Fitting a nanobody to TusB

A phenylalanine near the end of a helix marks this site, offering a binder a broad, nonpolar ring. It belongs to the target, sulfurtransferase complex subunit TusB from unclassified Nitrospirota, and the binder is a 118-residue nanobody. Structures and outcomes here are computed, not measured: every effect reflects how a structure-predicting model rates the interface.

Target sequence: MRKVLYILSKGPAPLSDVLLPKEASPGKDISFLLIQDAVSLEQVPGAQTYALVDDVRARNVRTRFPTVSYRDMLRMIFDADAVIAL

Starting nanobody: QVQLQESGGGLVQAGGSLRLSCAASGTIDRVDVYGWYRQAPGKEREFVATIDLGRNTDYADSVKGRFTISRDNAKNTVYLQMNSLKPEDTAVYYCAVLLFSGIPSPYWGQGTQVTVSS

The predicted pose of the binder on its target:
């Protein structure tokens, strides 16, 4: 199982479906991590989406996604087989 | 753009010590996070330790109290002091660096072998 981590940092416009996986990819474990302005996103294609708590707090926003700490973010990045920043 | 040179691996008897070094070179403004991972034969690569720019450290439970990670920012070098080594610590040890100025994908070294004999 390959671990693929998408890191989204931009918030104001919806991301193109061409750039993000819309459905399960066999043999891949896909996660999304929202940082910076992306913590305000309400719609992200994919089941495993997390927001960096530091950025949620700094922006005083509400998120419907589970939050992760800075420590958790580092472990997600180092543990991934591929990291894709958008 | 970033090259990592690990050194300090080798063969050591159980209870012994080794110090690993990893020097980062190339197009580097600064290294934000250093990490050490290891991979034993037939196992997945596993976390060992990280140290960030503020020198906050994190360790795998299996090495806590025995291993110490440190960094020398002037030399762009990370160290792993490994004490009280056990045969279970036998693995290829990889250093990794993370630069937040670009894509936050880590750069990985080629690894250095550590073998702990019983």
């Amino acid at each position: 199982m390959r671990k693929v981590l998408y890191i989204l940092s931009k918030g104001p416009a919806p991301l193109s479906d061409v750039l993000l996986p819309k459905e399960a990819s066999p043999g891949k474990d896909i996660s999304f991590l929202l940082i910076q302005d992306a913590v305000s996103l309400e719609q992200v294609p994919g089941a495993q989406t997390y927001a960096l708590v530091d950025d949620v707090r700094a922006r005083n926003v509400r998120t419907r996604f589970p939050t992760v700490s800075y420590r958790d973010m580092l472990r997600m990045i180092f543990d991934a087989d591929a990291v894709i920043a958008l | 753009q970033v090259q990592l040179q690990e050194s300090g691996g080798g063969l050591v008897q159980a209870g012994g010590s080794l110090r690993l070094s990893c020097a980062a070179s190339g197009t580097i403004d600064r290294v934000d996070v250093y990490g050490w991972y290891r991979q034993a034969p037939g196992k997945e690569r596993e976390f060992v330790a990280t140290i960030d720019l503020g020198r906050n450290t994190d360790y795998a439970d299996s090495v806590k109290g025995r291993f110490t990670i440190s960094r020398d920012n002037a030399k762009n070098t990370v160290y792993l002091q490994m004490n009280s080594l056990k045969p279970e610590d036998t693995a290829v040890y990889y250093c990794a660096v993370l630069l937040f100025s670009g894509i936050p994908s880590p750069y990985w070294g080629q690894g250095t072998q550590v073998t702990v004999s019983s």

Numbering runs sequentially along each chain, without an antibody scheme. At the start, that ring, Phe78, meets binder Val33, Tyr37, Thr50, Ala96, Leu98, Pro106 and Trp108. Nearby, target Arg71 and Arg75 form salt bridges with binder Asp58. Every edit is in the nanobody, and each variant is built on and compared with the best design so far, called the template.

What happens with Y59F in the second binding loop, CDR2, and A96I and P104Y in the third, CDR3?

Result: The variant scores far below the template. Binder Tyr59 has no steady contact, Ala96 rests on target Phe78, and Pro104 lies against target Ile7 and Val83. Both CDR3 edits add bulk at occupied spots, but the variant cannot be placed reliably, and no single edit can be blamed.

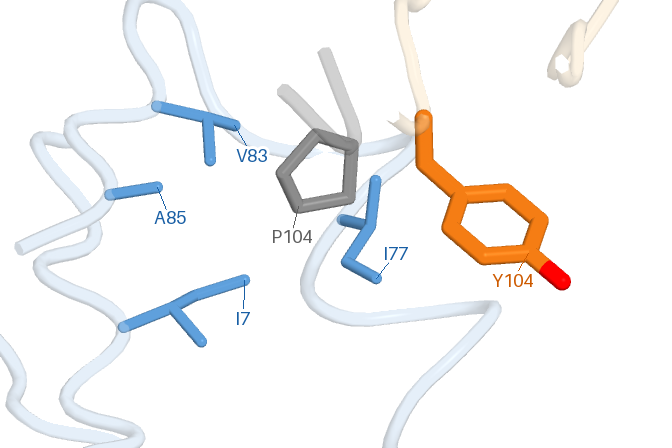
P104Y on the earlier pose near target Ile7, Ile77, Val83 and Ala85, with the old side chain gray, the new one orange and target residues blue. These views use one predicted model apiece and draw its polar contacts as dashes; the text follows the consensus of the predictions, so the two can differ.

How does CDR3 take F100V, S105A and P106Y?

Result: The trio is predicted to weaken binding. In the template, Phe100 touches target Tyr70, Ser105 grazes target Val83, and Pro106 sits on target Ile77 and Phe78. Losing one aromatic ring and replacing a rigid proline with another could disturb the loop, though the new contacts are uncertain.

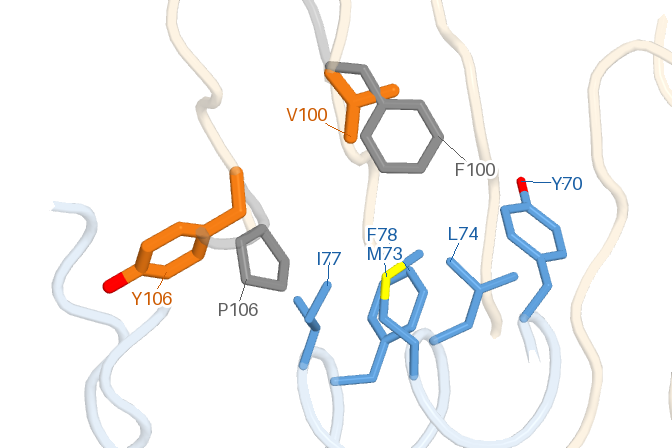
P106Y and F100V on the earlier pose, near target Tyr70, Ile77 and Phe78.

What does A96I do by itself?

Result: It scores below the template. Alanine meets target Phe78 with just a methyl group, while isoleucine needs room for a branched chain. No dependable pose emerges, so crowding in this particular arrangement is only an inference.

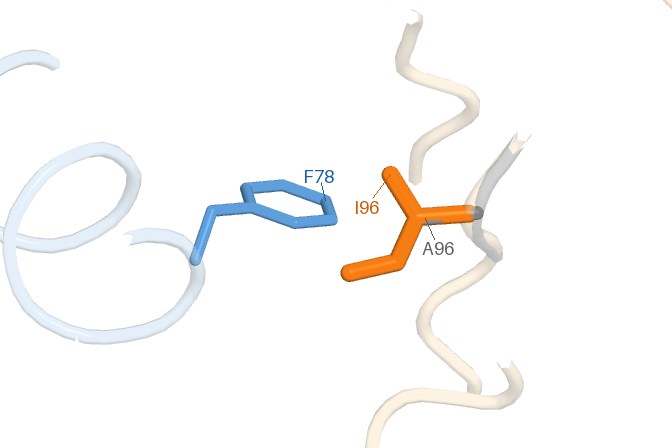
A96I on the earlier pose, beside target Phe78.

And T50K, in CDR2?

Result: This edit is predicted to diminish binding sharply, and it leaves the docking unsettled. Binder Thr50 lies against target Phe78. Lysine would bring a long, positively charged chain to a nonpolar patch near the target's arginines, plausibly a mismatch of both size and charge.

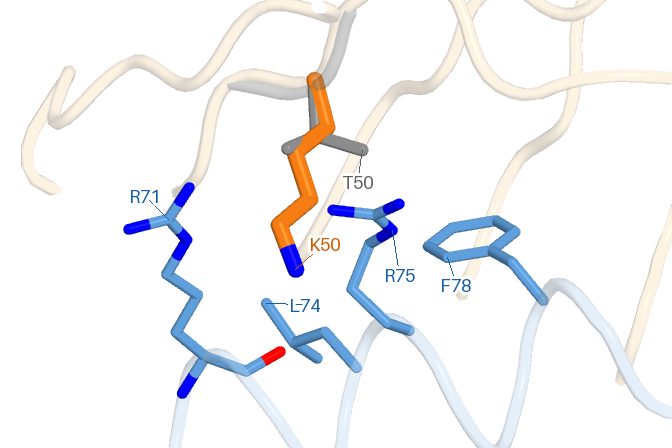
T50K on the earlier pose, near target Arg71, Leu74, Arg75 and Phe78.

Back in CDR3, how does A96L compare?

Result: The variant scores below the template. Leucine keeps alanine's contact with target Phe78 and adds Leu74, but the nanobody shifts. Binder Val33 trades target Leu74 and Phe78 for Tyr70, binder Phe47 moves from target Arg75 to Arg71, and binder Asp52 approaches the like charge of target Asp54. These changes may outweigh the local gain.

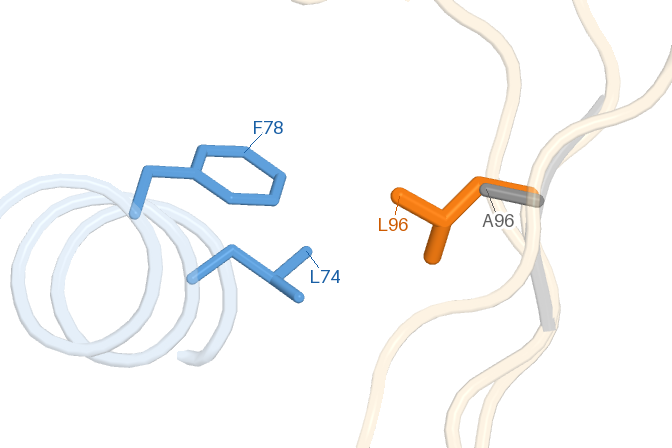
A96L beside target Leu74 and Phe78, with the old binder laid onto the new pose.

What follows from D58S in CDR2, with L98Y and P104E in CDR3?

Result: Predicted binding weakens greatly. Serine cannot replace Asp58's salt bridges to target Arg71 and Arg75. Tyrosine enlarges Leu98, which rests on target Ile77 and Phe78, and glutamate puts a charge where Pro104 meets target Ile7 and Val83. Any of these could matter, and there is no trustworthy pose to tell them apart.

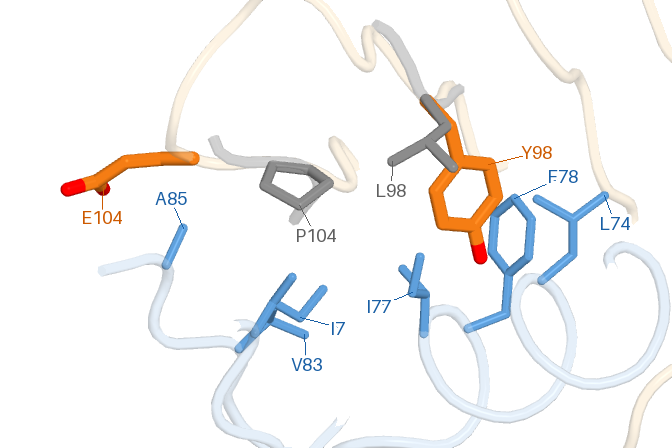
L98Y and P104E on the earlier pose, near target Ile7, Ile77, Phe78 and Val83.

Suppose every replacement is nonpolar: V33L in the first loop, CDR1, plus L98I and P104L?

Result: The score falls far below the template's. Binder Val33 meets target Leu74 and Phe78, while Leu98 and Pro104 also rest on nonpolar target side chains. The new residues match that chemistry yet yield no convincing placement, which suggests that shape matters too.

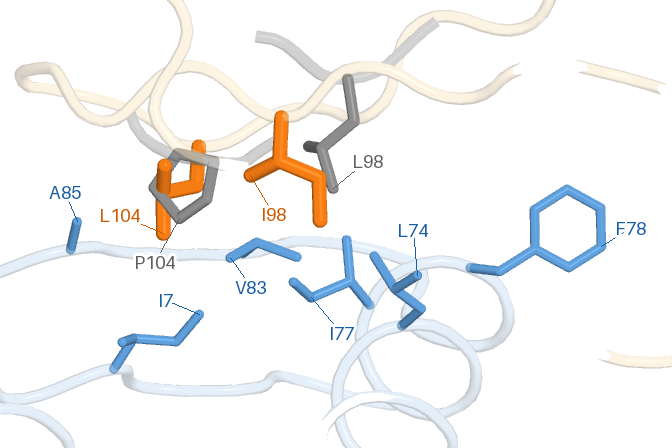
P104L and L98I with target Ile7, Ile77, Phe78 and Val83.

What about D52H, alone in CDR2?

Result: A large loss of binding is predicted. Binder Asp52 only brushes target Tyr70, and the histidine variant has no well-defined pose. So slight an original contact does not explain the result.

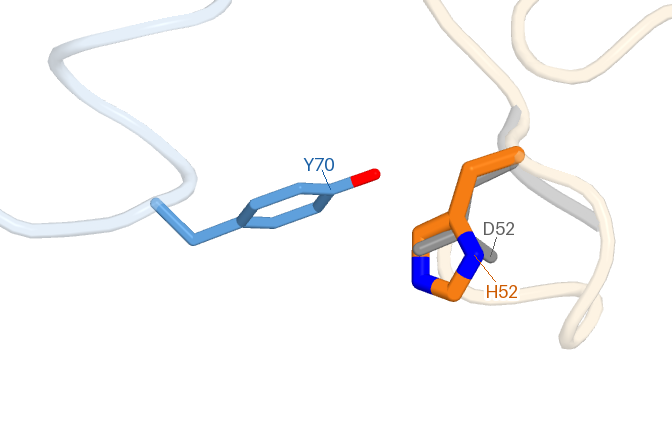
D52H on the earlier pose, beside target Tyr70.

Where do D58E, L98I and P104W lead?

Result: Together they score far below the template. Glutamate keeps the charge that pairs Asp58 with target Arg71 and Arg75, but on a longer arm. Isoleucine moves Leu98's branch point beside target Ile77 and Phe78, and tryptophan is much larger than the proline on target Ile7 and Val83. With the docking uncertain, the cause stays open.

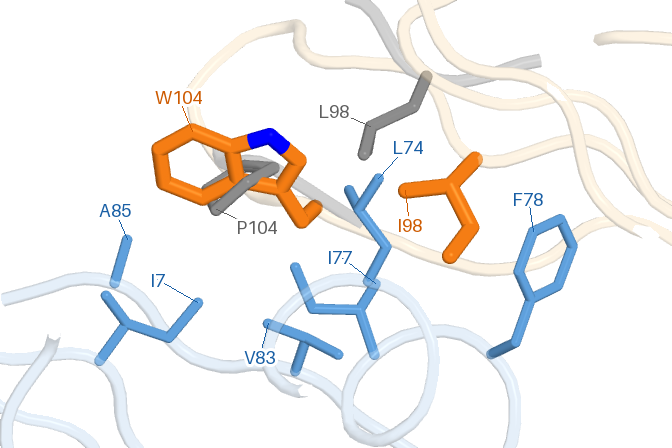
P104W and L98I with target Ile7, Ile77, Phe78 and Val83.

How do A96G, I103L and P106H, all in CDR3, fare?

Result: This combination is predicted to strengthen binding and becomes the template. Gly96 gives up alanine's contact with target Phe78. Leu103 reaches target Leu86, where isoleucine only skimmed Val83, and His106 lies on target Ile77 and Val83, where proline met Ile77 and Phe78.

The whole nanobody shifts as well. Its Val33 leaves target Leu74 and Phe78 for Tyr70, and its Phe47 loses target Arg75. Binder Tyr37 gains target Leu74 and a hydrogen bond to the backbone of target Arg71. Better reach toward the target's strands may account for the gain, but the credit belongs to the set.

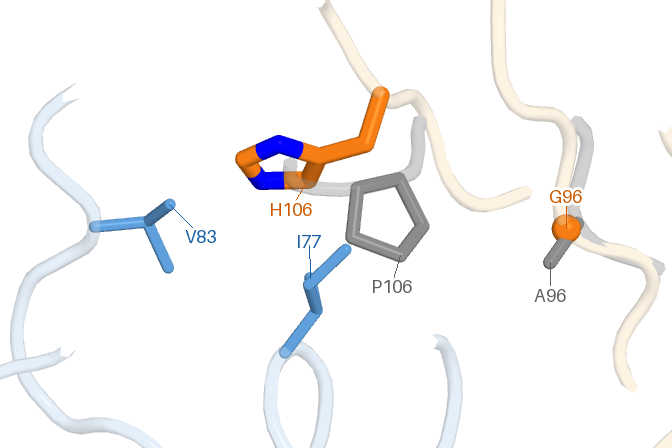
P106H and A96G with target Ile77 and Val83, the old binder laid onto the new pose.

On this template, what does V33F do in CDR1?

Result: It is predicted to weaken binding severely. Binder Val33 now sits against target Tyr70. Two aromatic rings can pair well given space, but this variant finds no reliable placement, perhaps because the gap suits something valine-sized.

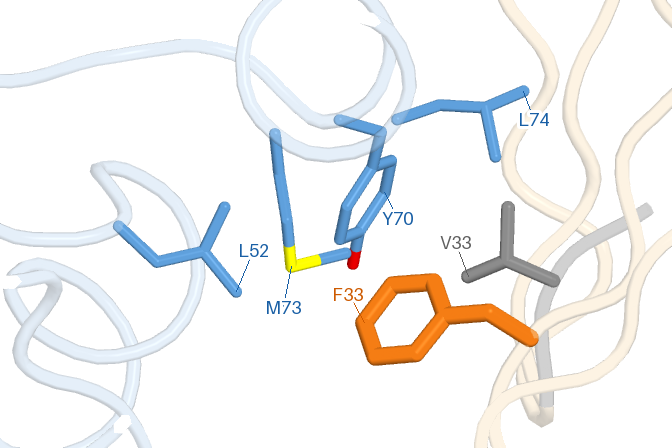
V33F with target Leu52, Tyr70, Met73 and Leu74.

What if CDR1 takes V33I and G35R, and CDR3 takes L103Y?

Result: The variant lands far below the template in score. All three edits enlarge residues: Val33 on target Tyr70, Gly35 at the edge of target Leu74, and Leu103 on target Leu86. A charged arginine in glycine's tiny space looks awkward, but it is not tested alone and the new contacts are unresolved.

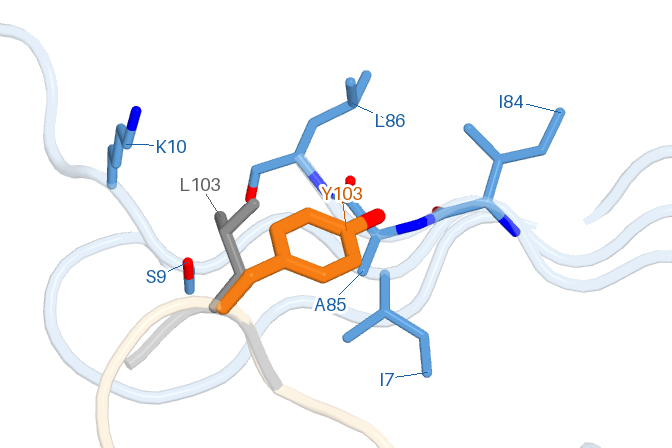
L103Y on the earlier pose, near target Ile7, Ser9, Ala85 and Leu86.

What is the effect of G96I in CDR3?

Result: The edit is predicted to boost binding, and it is carried forward. Glycine has no steady contact, whereas isoleucine nestles against target Leu74 and Phe78. Binder Phe100 also gains target Gln36 and Leu52. Target Arg71 loses its salt bridge with binder Asp58 and its hydrogen bonds with binder Tyr37 and Tyr59, so added packing appears to outweigh those polar links.

Recall that isoleucine here lowers the starting design's score. The intervening edits at 103 and 106, and the shifted pose, probably give it a setting that fits.

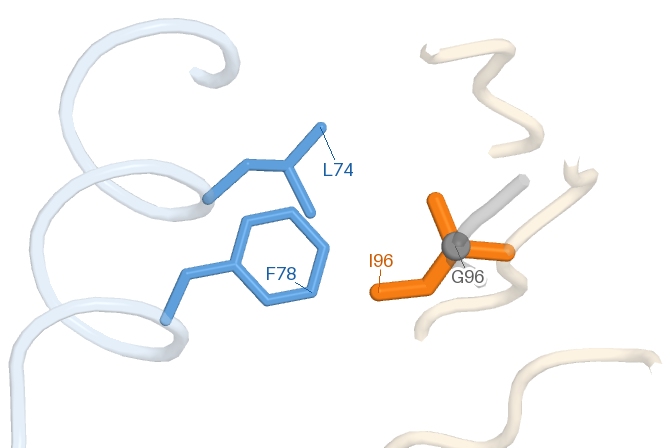
G96I beside target Leu74 and Phe78.

How about D52N and Y59D in CDR2, with G102E in CDR3?

Result: These score far below the template. Asn52 keeps aspartate's contact with target Tyr70 and removes the like charge near target Asp54. Binder positions 59 and 102, which had only grazed target Arg71 and Ser9, now make backbone hydrogen bonds to target Arg71 and Lys10. Binder Asp58 regains its salt bridge to Arg71, and binder Phe100 adds a backbone hydrogen bond to target Gln36 but loses target Leu52. These mostly favorable-looking changes do not explain so large a drop.

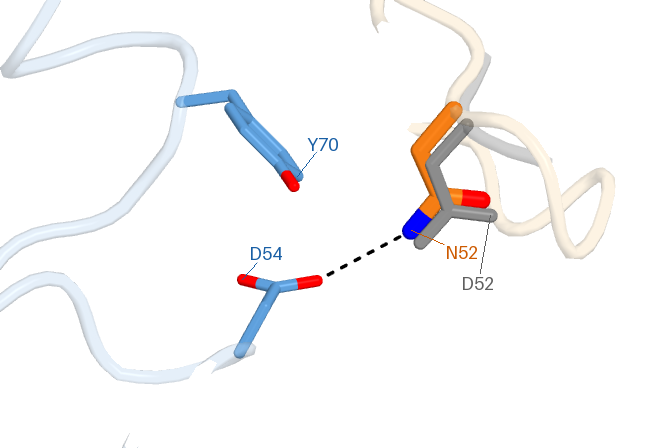
D52N with target Asp54 and Tyr70.

What comes of F100W in CDR3?

Result: Binding is predicted to diminish greatly. Binder Phe100 is by now surrounded by target Ile35, Gln36, Leu52, Tyr70 and Met73. Tryptophan's double ring gives no dependable pose, suggesting that this pocket is particular about shape.

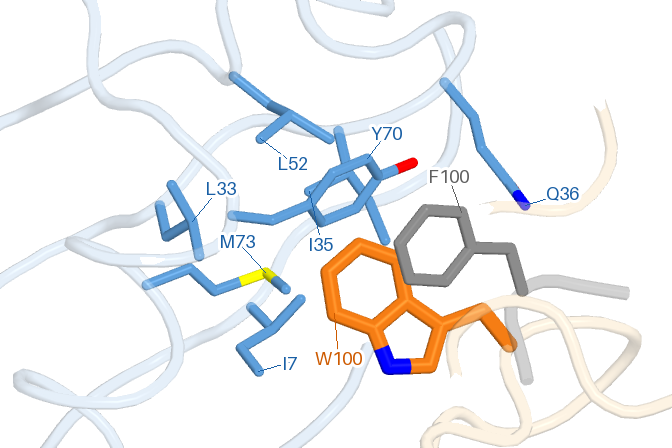
F100W among target Ile35, Gln36, Leu52, Tyr70 and Met73.

And D52L in CDR2, combined with F100I and L103Y in CDR3?

Result: The variant scores well below the template, a large drop. Leucine removes Asp52's charge beside target Asp54 and Tyr70, isoleucine takes the flat ring out of Phe100's pocket, and tyrosine enlarges Leu103 against target Leu86. Poorer pocket filling is plausible, but the uncertain docking and accompanying edits leave it unproven.

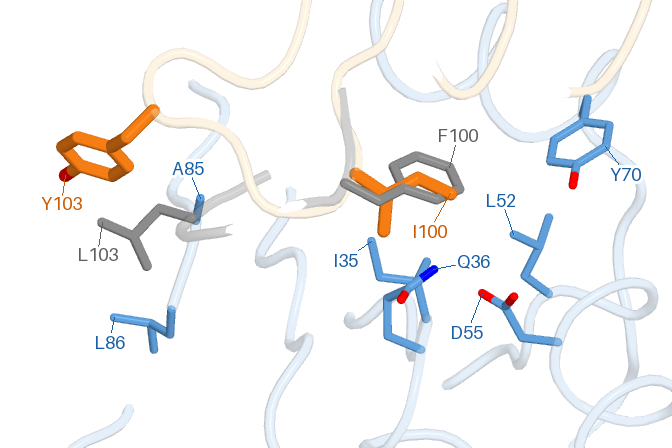
F100I and L103Y on the earlier pose, near target Ile35, Leu52, Tyr70 and Leu86.

What does P104Y do alone in CDR3?

Result: It scores above the template and takes its place. Proline touches target Ile7, Ser9, Ile35 and Ala85. Tyrosine trades Ser9 for Met73 and keeps the rest, while binder Leu103 gains target Ala85. The broad ring seems to span the nonpolar surface between strand and helix. Its poor showing in the first variant comes with two other edits and a different template.

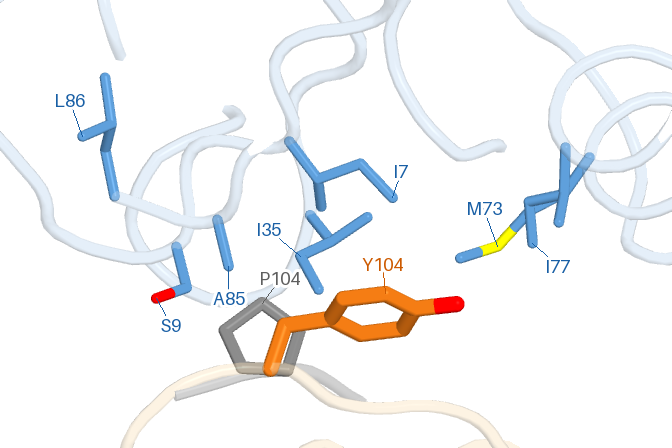
P104Y among target Ile7, Ser9, Ile35, Met73 and Ala85.

What happens with one edit per loop: V33A, D58N and L103F?

Result: The set is predicted to weaken binding greatly. Alanine shortens Val33 against target Tyr70, asparagine neutralizes an Asp58 that now hardly reaches target Arg71, and phenylalanine enlarges Leu103 on target Ala85 and Leu86. Altered packing may be responsible, though no credible pose is available to confirm it.

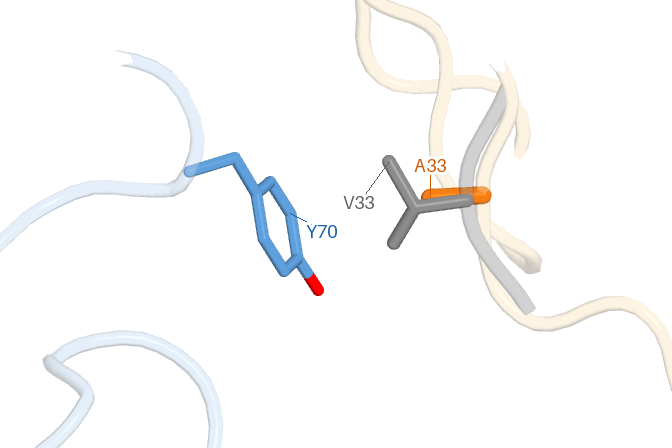
V33A on the earlier pose, beside target Tyr70.

How does CDR3 respond to L98V, Y104E and H106L?

Result: The score drops far below the template's, and the placement becomes unreliable. Valine shortens Leu98, now on target Met73 and Leu74, and leucine replaces the His106 ring on target Ile77 and Val83. Glutamate swaps Tyr104's ring for a charge among nonpolar target residues, a likely cost that cannot be separated from the others.

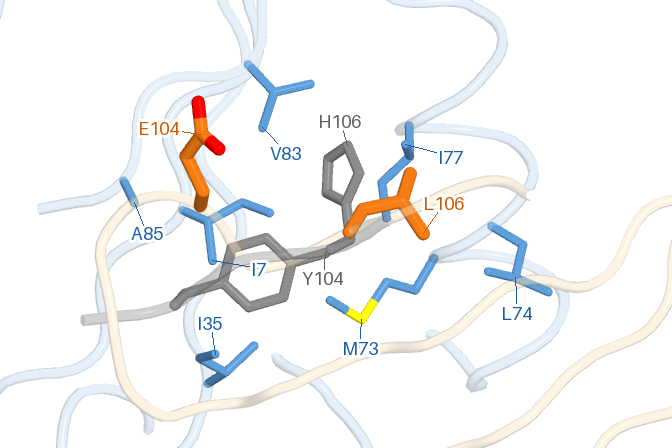
Y104E and H106L on the earlier pose, near target Ile7, Met73, Ile77 and Val83.

The best design overall carries A96I, I103L, P104Y and P106H, all in CDR3. It scores far above the start, and its interface is predicted with confidence.

Final nanobody: QVQLQESGGGLVQAGGSLRLSCAASGTIDRVDVYGWYRQAPGKEREFVATIDLGRNTDYADSVKGRFTISRDNAKNTVYLQMNSLKPEDTAVYYCIVLLFSGLYSHYWGQGTQVTVSS

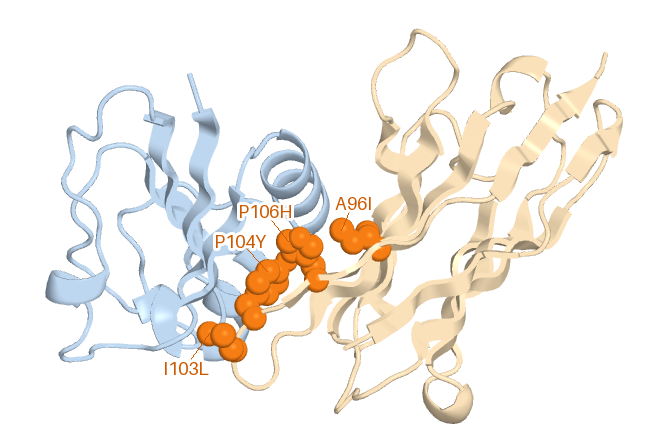
The whole final complex, target pale blue and binder pale orange, with side chains that differ from the start as orange spheres.

So what does TusB want from a binder? The predictions favor closely fitted, largely nonpolar packing across helix and strands. At the helix, binder Ile96 covers target Leu74 and Phe78, and binder Leu98 covers target Met73 and Leu74. The nanobody's framework assists, with Tyr37 and Arg45 on target Phe78 and Phe47 on target Arg71 and Leu74. Binder position 100 prefers phenylalanine in the pocket beside target Tyr70, and position 33 a compact valine against that same tyrosine.

Toward the strands, the predictions favor tyrosine at binder position 104, over target Ile7, Ile35, Met73 and Ala85. Leu103 on target Ala85 and Leu86 and His106 on target Ile77 and Val83 complete the patch, though neither is tested alone.

They disfavor a bulky ring at binder position 33, tryptophan at 100 and lysine at 50, and every variant replacing Asp52 scores lower despite the neighboring like charge. Extra hydrogen bonds and salt bridges do not guarantee a predicted gain. Isoleucine at 96 is favored only once the rest of CDR3 has changed, so judge each side chain in the pose it will occupy.